# Reshaping an antibody Fv against a DUF2442 protein

The target is a bacterial DUF2442 domain-containing protein.

Target sequence: MIISPKKVWFDEDSMWVGLNDARVIGVPLAWFPRLLNATVAERERFELSAFGIHWEHLDEDISVEGLLAGQGDLTRTPIKVA

Starting Fv, numbered sequentially along each chain: VH: QVQLVQSGAEVKKPGSSVKVSCKASGGKISNLPFSWVRQAPGQGLEWMGWIVAVLEVTNYAQKFQGRVIITADESSNTAYMELNSLKSEDTAVYYCAKPDLINGIYYIDTGRSPLAIWGQGTMVTVSS VL: DIVLTQTPLSLPVSLGDQASISCRSSQSLVDSDGNIYLHWYLQKPGQSPKLLIYKASNRASGVPDRFSGSGSGTDFTLKISRVEAEDLGVYFCSQTLQNPPRTFGAGTKLELK

This is the structural model for those sequences.
Amino acid sequence: MIISPKKVWFDEDSMWVGLNDARVIGVPLAWFPRLLNATVAERERFELSAFGIHWEHLDEDISVEGLLAGQGDLTRTPIKVA
Amino acid sequence: QVQLVQSGAEVKKPGSSVKVSCKASGGKISNLPFSWVRQAPGQGLEWMGWIVAVLEVTNYAQKFQGRVIITADESSNTAYMELNSLKSEDTAVYYCAKPDLINGIYYIDTGRSPLAIWGQGTMVTVSS
Amino acid sequence: DIVLTQTPLSLPVSLGDQASISCRSSQSLVDSDGNIYLHWYLQKPGQSPKLLIYKASNRASGVPDRFSGSGSGTDFTLKISRVEAEDLGVYFCSQTLQNPPRTFGAGTKLELK
Repeated sequence: MIISPKKVWFDEDSMWVGLNDARVIGVPLAWFPRLLNATVAERERFELSAFGIHWEHLDEDISVEGLLAGQGDLTRTPIKVA
Repeated sequence: QVQLVQSGAEVKKPGSSVKVSCKASGGKISNLPFSWVRQAPGQGLEWMGWIVAVLEVTNYAQKFQGRVIITADESSNTAYMELNSLKSEDTAVYYCAKPDLINGIYYIDTGRSPLAIWGQGTMVTVSS
Repeated sequence: DIVLTQTPLSLPVSLGDQASISCRSSQSLVDSDGNIYLHWYLQKPGQSPKLLIYKASNRASGVPDRFSGSGSGTDFTLKISRVEAEDLGVYFCSQTLQNPPRTFGAGTKLELK
């Protein structure tokens, strides 16, 4: 089964990605400066694909594979949001 | 920070049902896995189930399968736990709880995150 | 289900003592991602549980550095270097590697002699 994003939502400092296998990934917005500096309306204008999330007007692409692989490494090296 | 406030204590008869509410403030109830945990008097903690409302997913511990219903109402920002066919053994404090980001560290699988935020608990007494 | 066995079930102490609480899991709590899905909670009398340690050794926000967690695989320890009155209560270990269901140890009551 391909693990795909099902839903994406935001709080003040985080992006949340729900996957089709019922997992939920939380990431700091500070890791994605284009999203961090965007308005709420701009962040919410994304397209979901089988493999990731695309913001056409922000020129931002985030893959589920990249989130799953990168988060393992990043959870061992804490990052402080400024 | 998110705060969870639960409905008040209830006294129930065997065979009846109880529905406990848990209202969130400072954040949306639907954003993360949201759990119910109970504690019988003088006993340990027992996880009952969770809901991921945004994904329309519920999971229950097998012990409670068929008796527990966990729901969420996004418009009122309130989660509910309903336990049916009550027995004296169901006398317990019932807690709602959720994960949170800890020290700015994110998690790959928030279903595996610890329960960082807890409601105050709701005592449910089942007696004839 | 993953069974967590805590020892001791009761730990009488004097203030200022060191305290050590053990939690043993029926199976390894280390996942392929290298994370350890064992957590510790304190429940003070009349209160809700409070998260102390997550992923075996990481202190939650606001938790004093006299609390430390260690261990991997199946054997885990929570230590308190100098017990204070506010540390009295019941300590639970919990695992989230298998979810559903999350499971808890039976608890260790830290109490005055």

All structures and outcomes here are computed predictions, and no affinity has been measured.

## The CDR-H3 loop

Step 1 makes VH I105P and Y107I in CDR-H3, and relative to the starting design, our first template, predicted binding is essentially unchanged. Neither version can be placed reliably on the target, so there are no contacts to compare. The template stays.

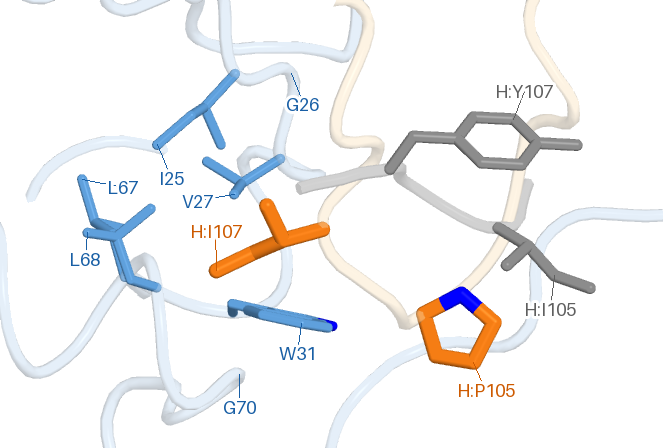
VH I105P and Y107I near target I25, G26, V27 and W31, with old side chains in gray, new ones in orange and target residues in blue. Throughout, dashed lines are the polar contacts of just the one model drawn; the text counts only contacts that most of the models share.

In step 2, the modelled interface after VH Y107I and T110S is about as stable as before. VH I107 now forms a backbone hydrogen bond with target G26, and VH S110 rests against target V24. These contacts with a target strand bring no clear advantage, and neither change is kept.

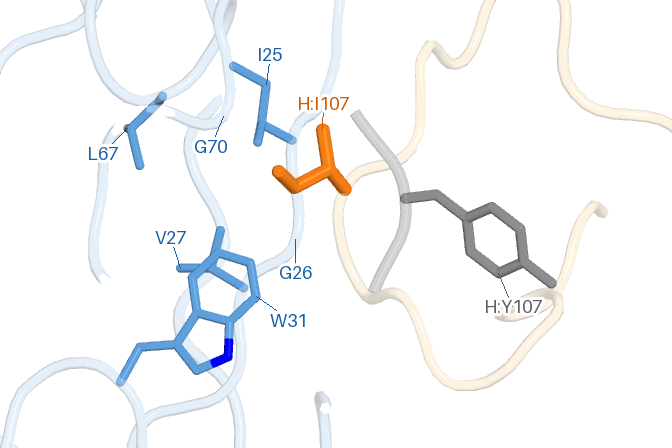
VH Y107I beside target I25, G26, V27 and W31.

Step 3, VH D109I with S113D, is a large predicted improvement on the template. Where the template has no reliable placement, VH I109 pairs backbone to backbone with target V24 and also packs against it. Isoleucine favors extended strands and offers valine a nonpolar partner, whereas aspartate is costly to bury. VH D113 makes no lasting contact, so I109 is the likelier contributor, though this step cannot separate them. Both changes enter the template.

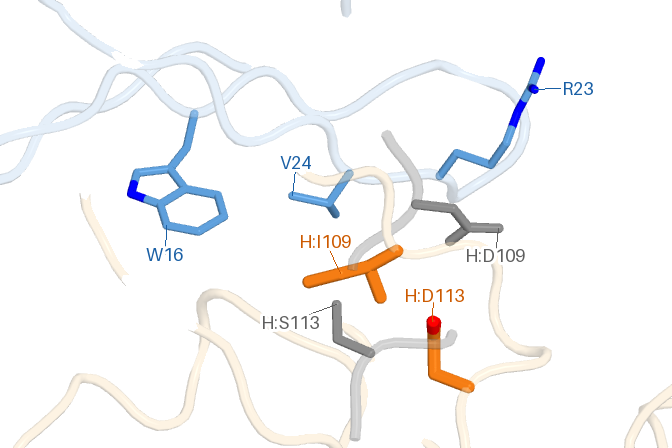
VH D109I and S113D with target W16, R23 and V24.

## CDR-H1 and CDR-H2 alongside CDR-H3

Step 4 makes VH N31D in CDR-H1 and L55T in CDR-H2, and predicted binding deteriorates sharply. VH N31 packs against target W9 and hydrogen-bonds to it, while aspartate does neither. VH L55 touches target K6, G18 and A22 and makes a backbone hydrogen bond to K6, while the smaller threonine retains only G18. A new contact between VH V57 and target K6 apparently cannot make up for these losses, and the template stands.

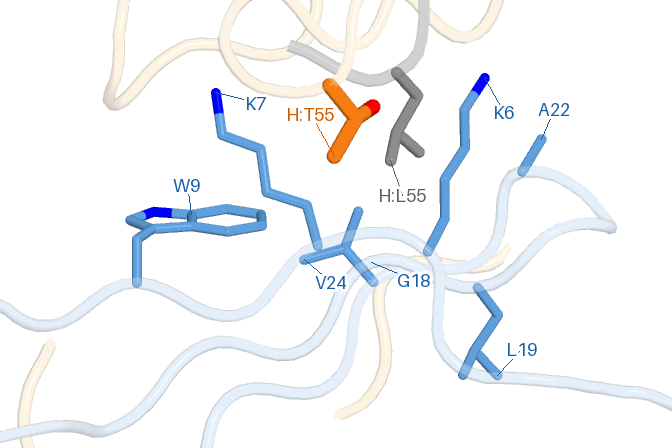
VH L55T among target K6, K7, G18, A22 and V24.

In step 5, the interface after VH L55E and Y107T is predicted to be less stable. VH E55 trades leucine's packing for a salt bridge with target K6, and VH T107 keeps the backbone bond to target G26. The Fv shifts, gaining hydrogen bonds to target K7, D11 and E12, but VH V54 stops packing against target K7 and W9, and VH I108 leaves target L68. The new polar contacts seem a poor exchange for that packing, and both changes are dropped.

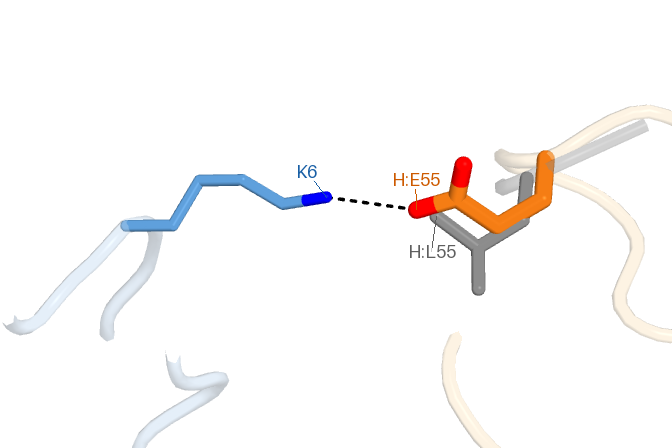
VH L55E and target K6, with the old binder laid onto the new pose.

Step 6, VH N31Y with I108D, is a large predicted regression. In the template, VH N31 engages target W9 and VH I108 lies against target I25 and L68, whereas the variant has no dependable binding mode. Putting a charge among those nonpolar side chains is a plausible cause, although the bulky tyrosine could also interfere. Neither change is retained.

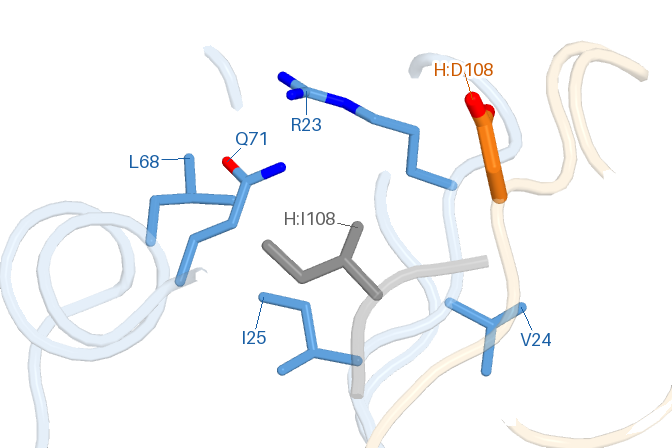
VH I108D near target I25, L68 and Q71, with the variant laid onto the earlier design's pose.

Step 7 makes VH N31I alone, and predicted binding holds about level. Isoleucine gives up the hydrogen bond to target W9 but packs against both W9 and target W16. VH V54 also gains a backbone hydrogen bond to target K7, and VH L55 reaches target V24. The asparagine's bond thus appears replaceable, but the template keeps VH N31.

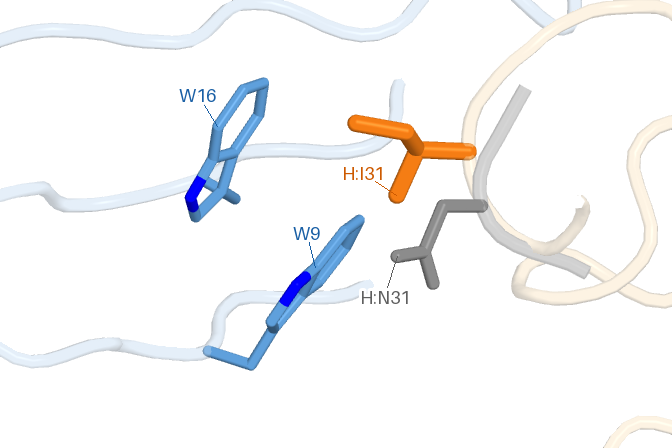
VH N31I with target W9 and W16, the old binder laid onto the new pose.

## Along CDR-H3, with VL and CDR-H1

In step 8, the interface after VH G111P is predicted to be more stable. Glycine at this CDR-H3 position has no consistent partner, whereas proline packs against target A22, and the pose adjusts. The ring adds nonpolar surface and restricts backbone motion, which may steady the loop just beyond the strand pairing of VH I109. VH P111 joins the template.

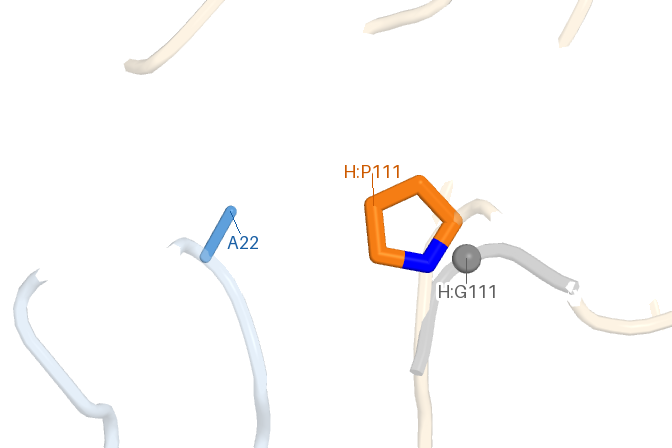
VH G111P beside target A22.

Step 9, VH G104Q in CDR-H3 with VL Y54V in the framework, is a large predicted setback. Neither position touches the target steadily before or after, yet the Fv moves and VH I105 loses target P28. Direct contacts do not explain this result. The loop may need glycine's flexibility, or the tyrosine may support it indirectly. The template is unchanged.

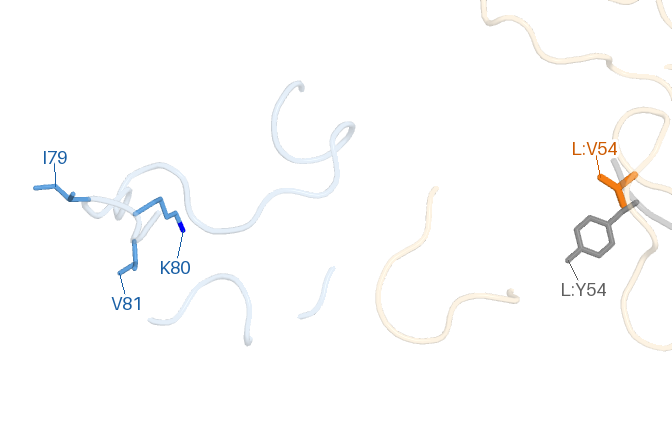
VL Y54V with target I79, K80 and V81.

Step 10 makes VH G104E and Y106L, and predicted binding falls far below that of the template. VH Y106 packs against target V27, W31 and G70 and hydrogen-bonds to the backbone of target L67, L68 and G70, around the end of a helix. Leucine touches target V27, W31 and Q71 but has no hydroxyl for those bonds, and VH E104 finds no steady partner.

As the pose shifts, VH I105 moves from target P28 to W31, and VH I108 from target L68 to I25 and Q71. Losing the tyrosine probably matters, though losing the glycine may too. Both changes are discarded.

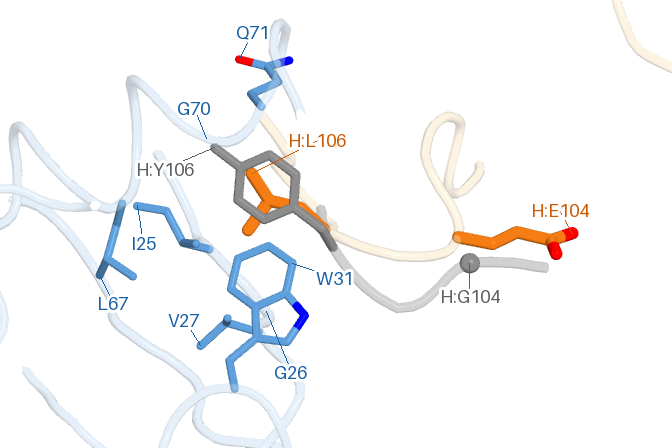
VH Y106L and G104E near target V27, W31, L67, G70 and Q71.

In step 11, the modelled interface after VH I105F and I108V is less stable. VH position 105 still meets target P28, and VH position 108 still meets target L68, although the pose moves. The unchanged partners offer little explanation, but a larger ring or a shorter branch may simply fit less snugly. The template keeps both isoleucines.

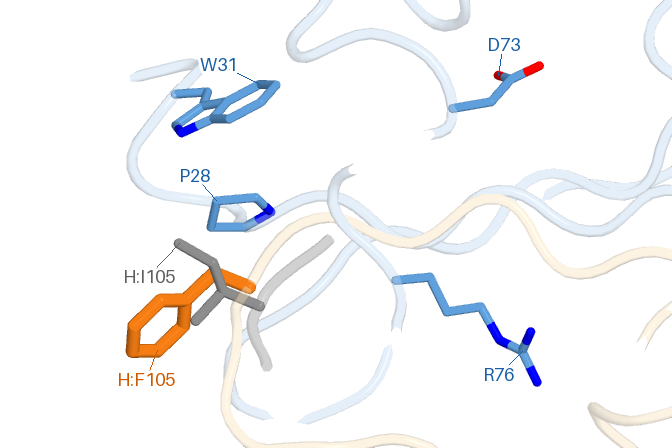
VH I105F with target P28, W31, D73 and R76.

Step 12, VH N31I with I109E, is a steep predicted regression. VH position 31 switches from target W9 to W16, and VH E109 preserves both the backbone bond and the packing with target V24. However, the Fv shifts: VH I105 leaves target P28, and VH Y106 loses target V27 and its bond to target L67. Since VH N31I is neutral on the earlier template, suspicion falls on the glutamate, whose charge is a poor match for valine. The pair is set aside.

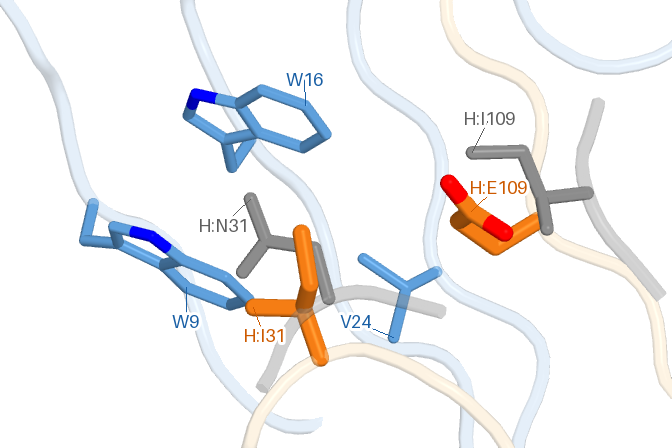
VH I109E and N31I with target W9, W16 and V24.

Step 13 makes VH N103D and G104Y, and predicted binding deteriorates greatly. Neither original residue has a steady contact. VH D103 gains a salt bridge with target K80, while VH Y104 remains unengaged. In the altered pose, VH I108 adds target R23 and I25, and VH Y106 adds target Q71 but loses its bond to target G70.

Added contacts evidently need not make a better design. Every replacement of VH G104 accompanies a large loss, suggesting a role in loop shape, although none is tested alone. The template stays.

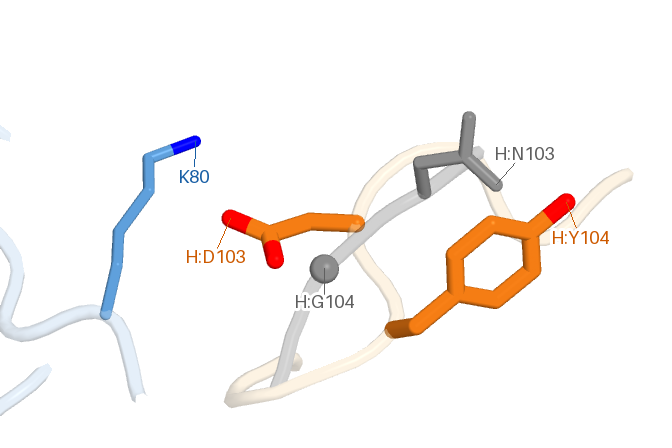
VH N103D and G104Y with target K80, the old binder laid onto the new pose.

In step 14, the interface after VH Y106L and VL S61T, in CDR-L2, is predicted to be far less stable. The variant can no longer be positioned with confidence. VL S61 has no steady target contact in the template, so the likelier cause is losing the ring and hydroxyl of VH Y106, consistent with step 10. Neither change carries forward.

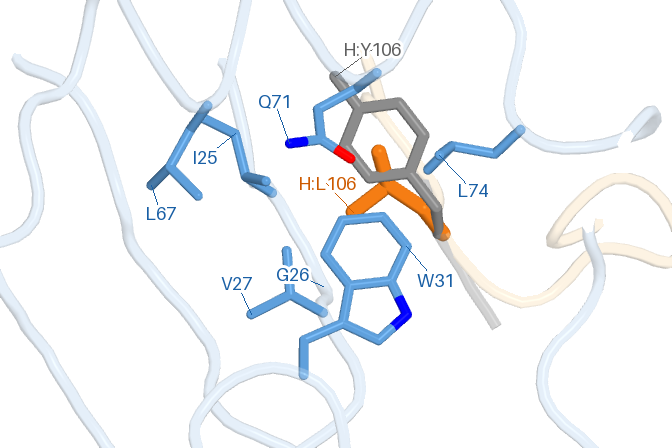
VH Y106L among target V27, W31, L67, Q71 and L74.

## Around target W16

Step 15, VH Y107H, brings no appreciable predicted difference from the template. Histidine keeps the backbone bond with target G26 but loses tyrosine's packing against target W16, while VH Y106 gains packing with target L67. VH position 107 therefore seems to work largely through its backbone. The template retains tyrosine.

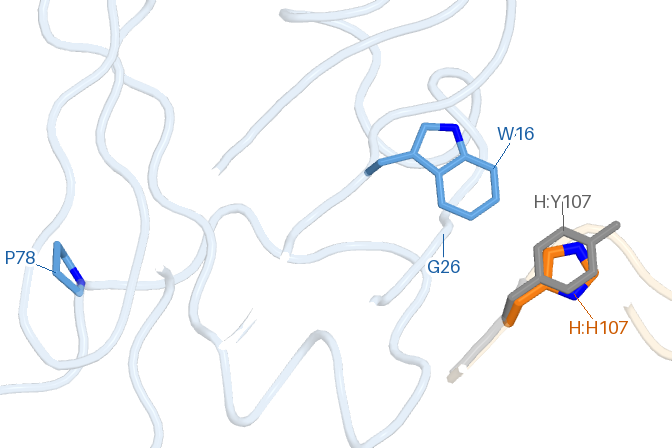
VH Y107H with target W16, G26 and P78.

Step 16 makes VH N31R and T110D, and relative to the template, predicted binding improves. VH position 31 moves from target W9 to W16, where arginine could form a cation–π interaction. VH D110 packs against target R23 as threonine does, but adds a complementary charge, although no salt bridge is seen. VH P111 now also reaches target R23. Either change could be responsible, and both enter the template.

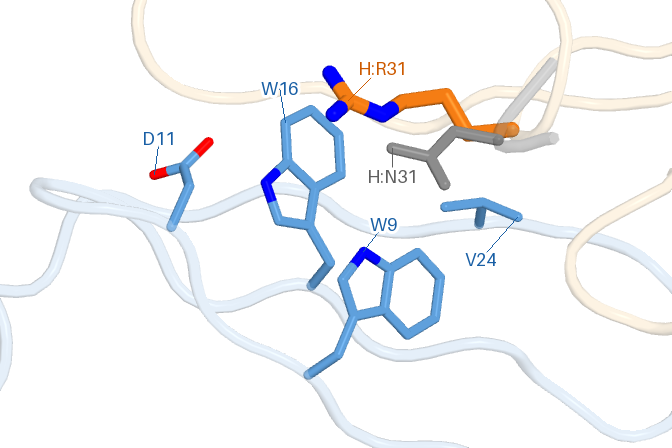
VH N31R with target W9, D11, W16 and V24.

## The whole interface

The best design carries VH N31R, D109I, T110D, G111P and S113D, with VL unchanged. Its interface is modelled with confidence, and it is predicted to bind far better than the starting Fv.

Final sequence: VH: QVQLVQSGAEVKKPGSSVKVSCKASGGKISRLPFSWVRQAPGQGLEWMGWIVAVLEVTNYAQKFQGRVIITADESSNTAYMELNSLKSEDTAVYYCAKPDLINGIYYIIDPRDPLAIWGQGTMVTVSS VL: DIVLTQTPLSLPVSLGDQASISCRSSQSLVDSDGNIYLHWYLQKPGQSPKLLIYKASNRASGVPDRFSGSGSGTDFTLKISRVEAEDLGVYFCSQTLQNPPRTFGAGTKLELK

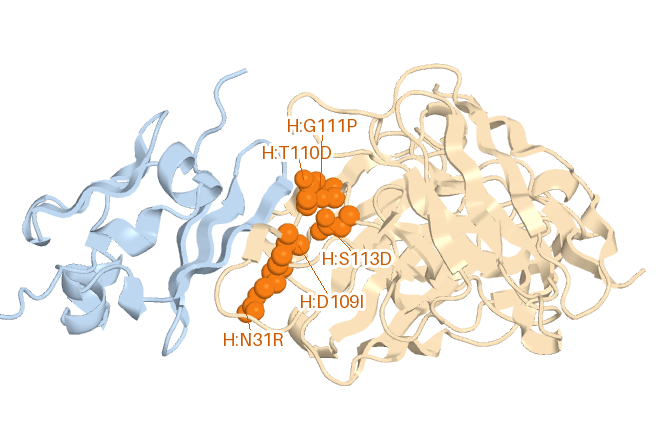
The final complex, with the target in pale blue, the binder in pale orange and side chains that differ from the start as orange spheres.

The predictions favor a CDR-H3 that pairs with a target strand, joining the backbones of VH Y107 and I109 to target G26 and V24. VH position 107 tolerates histidine, while position 109 appears to prefer a nonpolar side chain. VH Y106 supplies a ring for target V27 and W31 and a hydroxyl for the helix end, and the isoleucines at VH 105 and 108 cover target P28 and L68.

Proline at VH 111 helps on its own, and arginine at VH 31 and aspartate at VH 110 are favored as a pair. In CDR-H2, VH W50, V54 and L55 extend the nonpolar packing across target K7, W9, G18, A22 and V24.

Although the evidence comes from paired changes, the predictions argue against acidic residues at VH 55, 108 and 109, against shortening VH L55, and against replacing VH G104 or Y106. They favor preserving the strand pairing and its surrounding packing over gaining a salt bridge that rearranges the interface.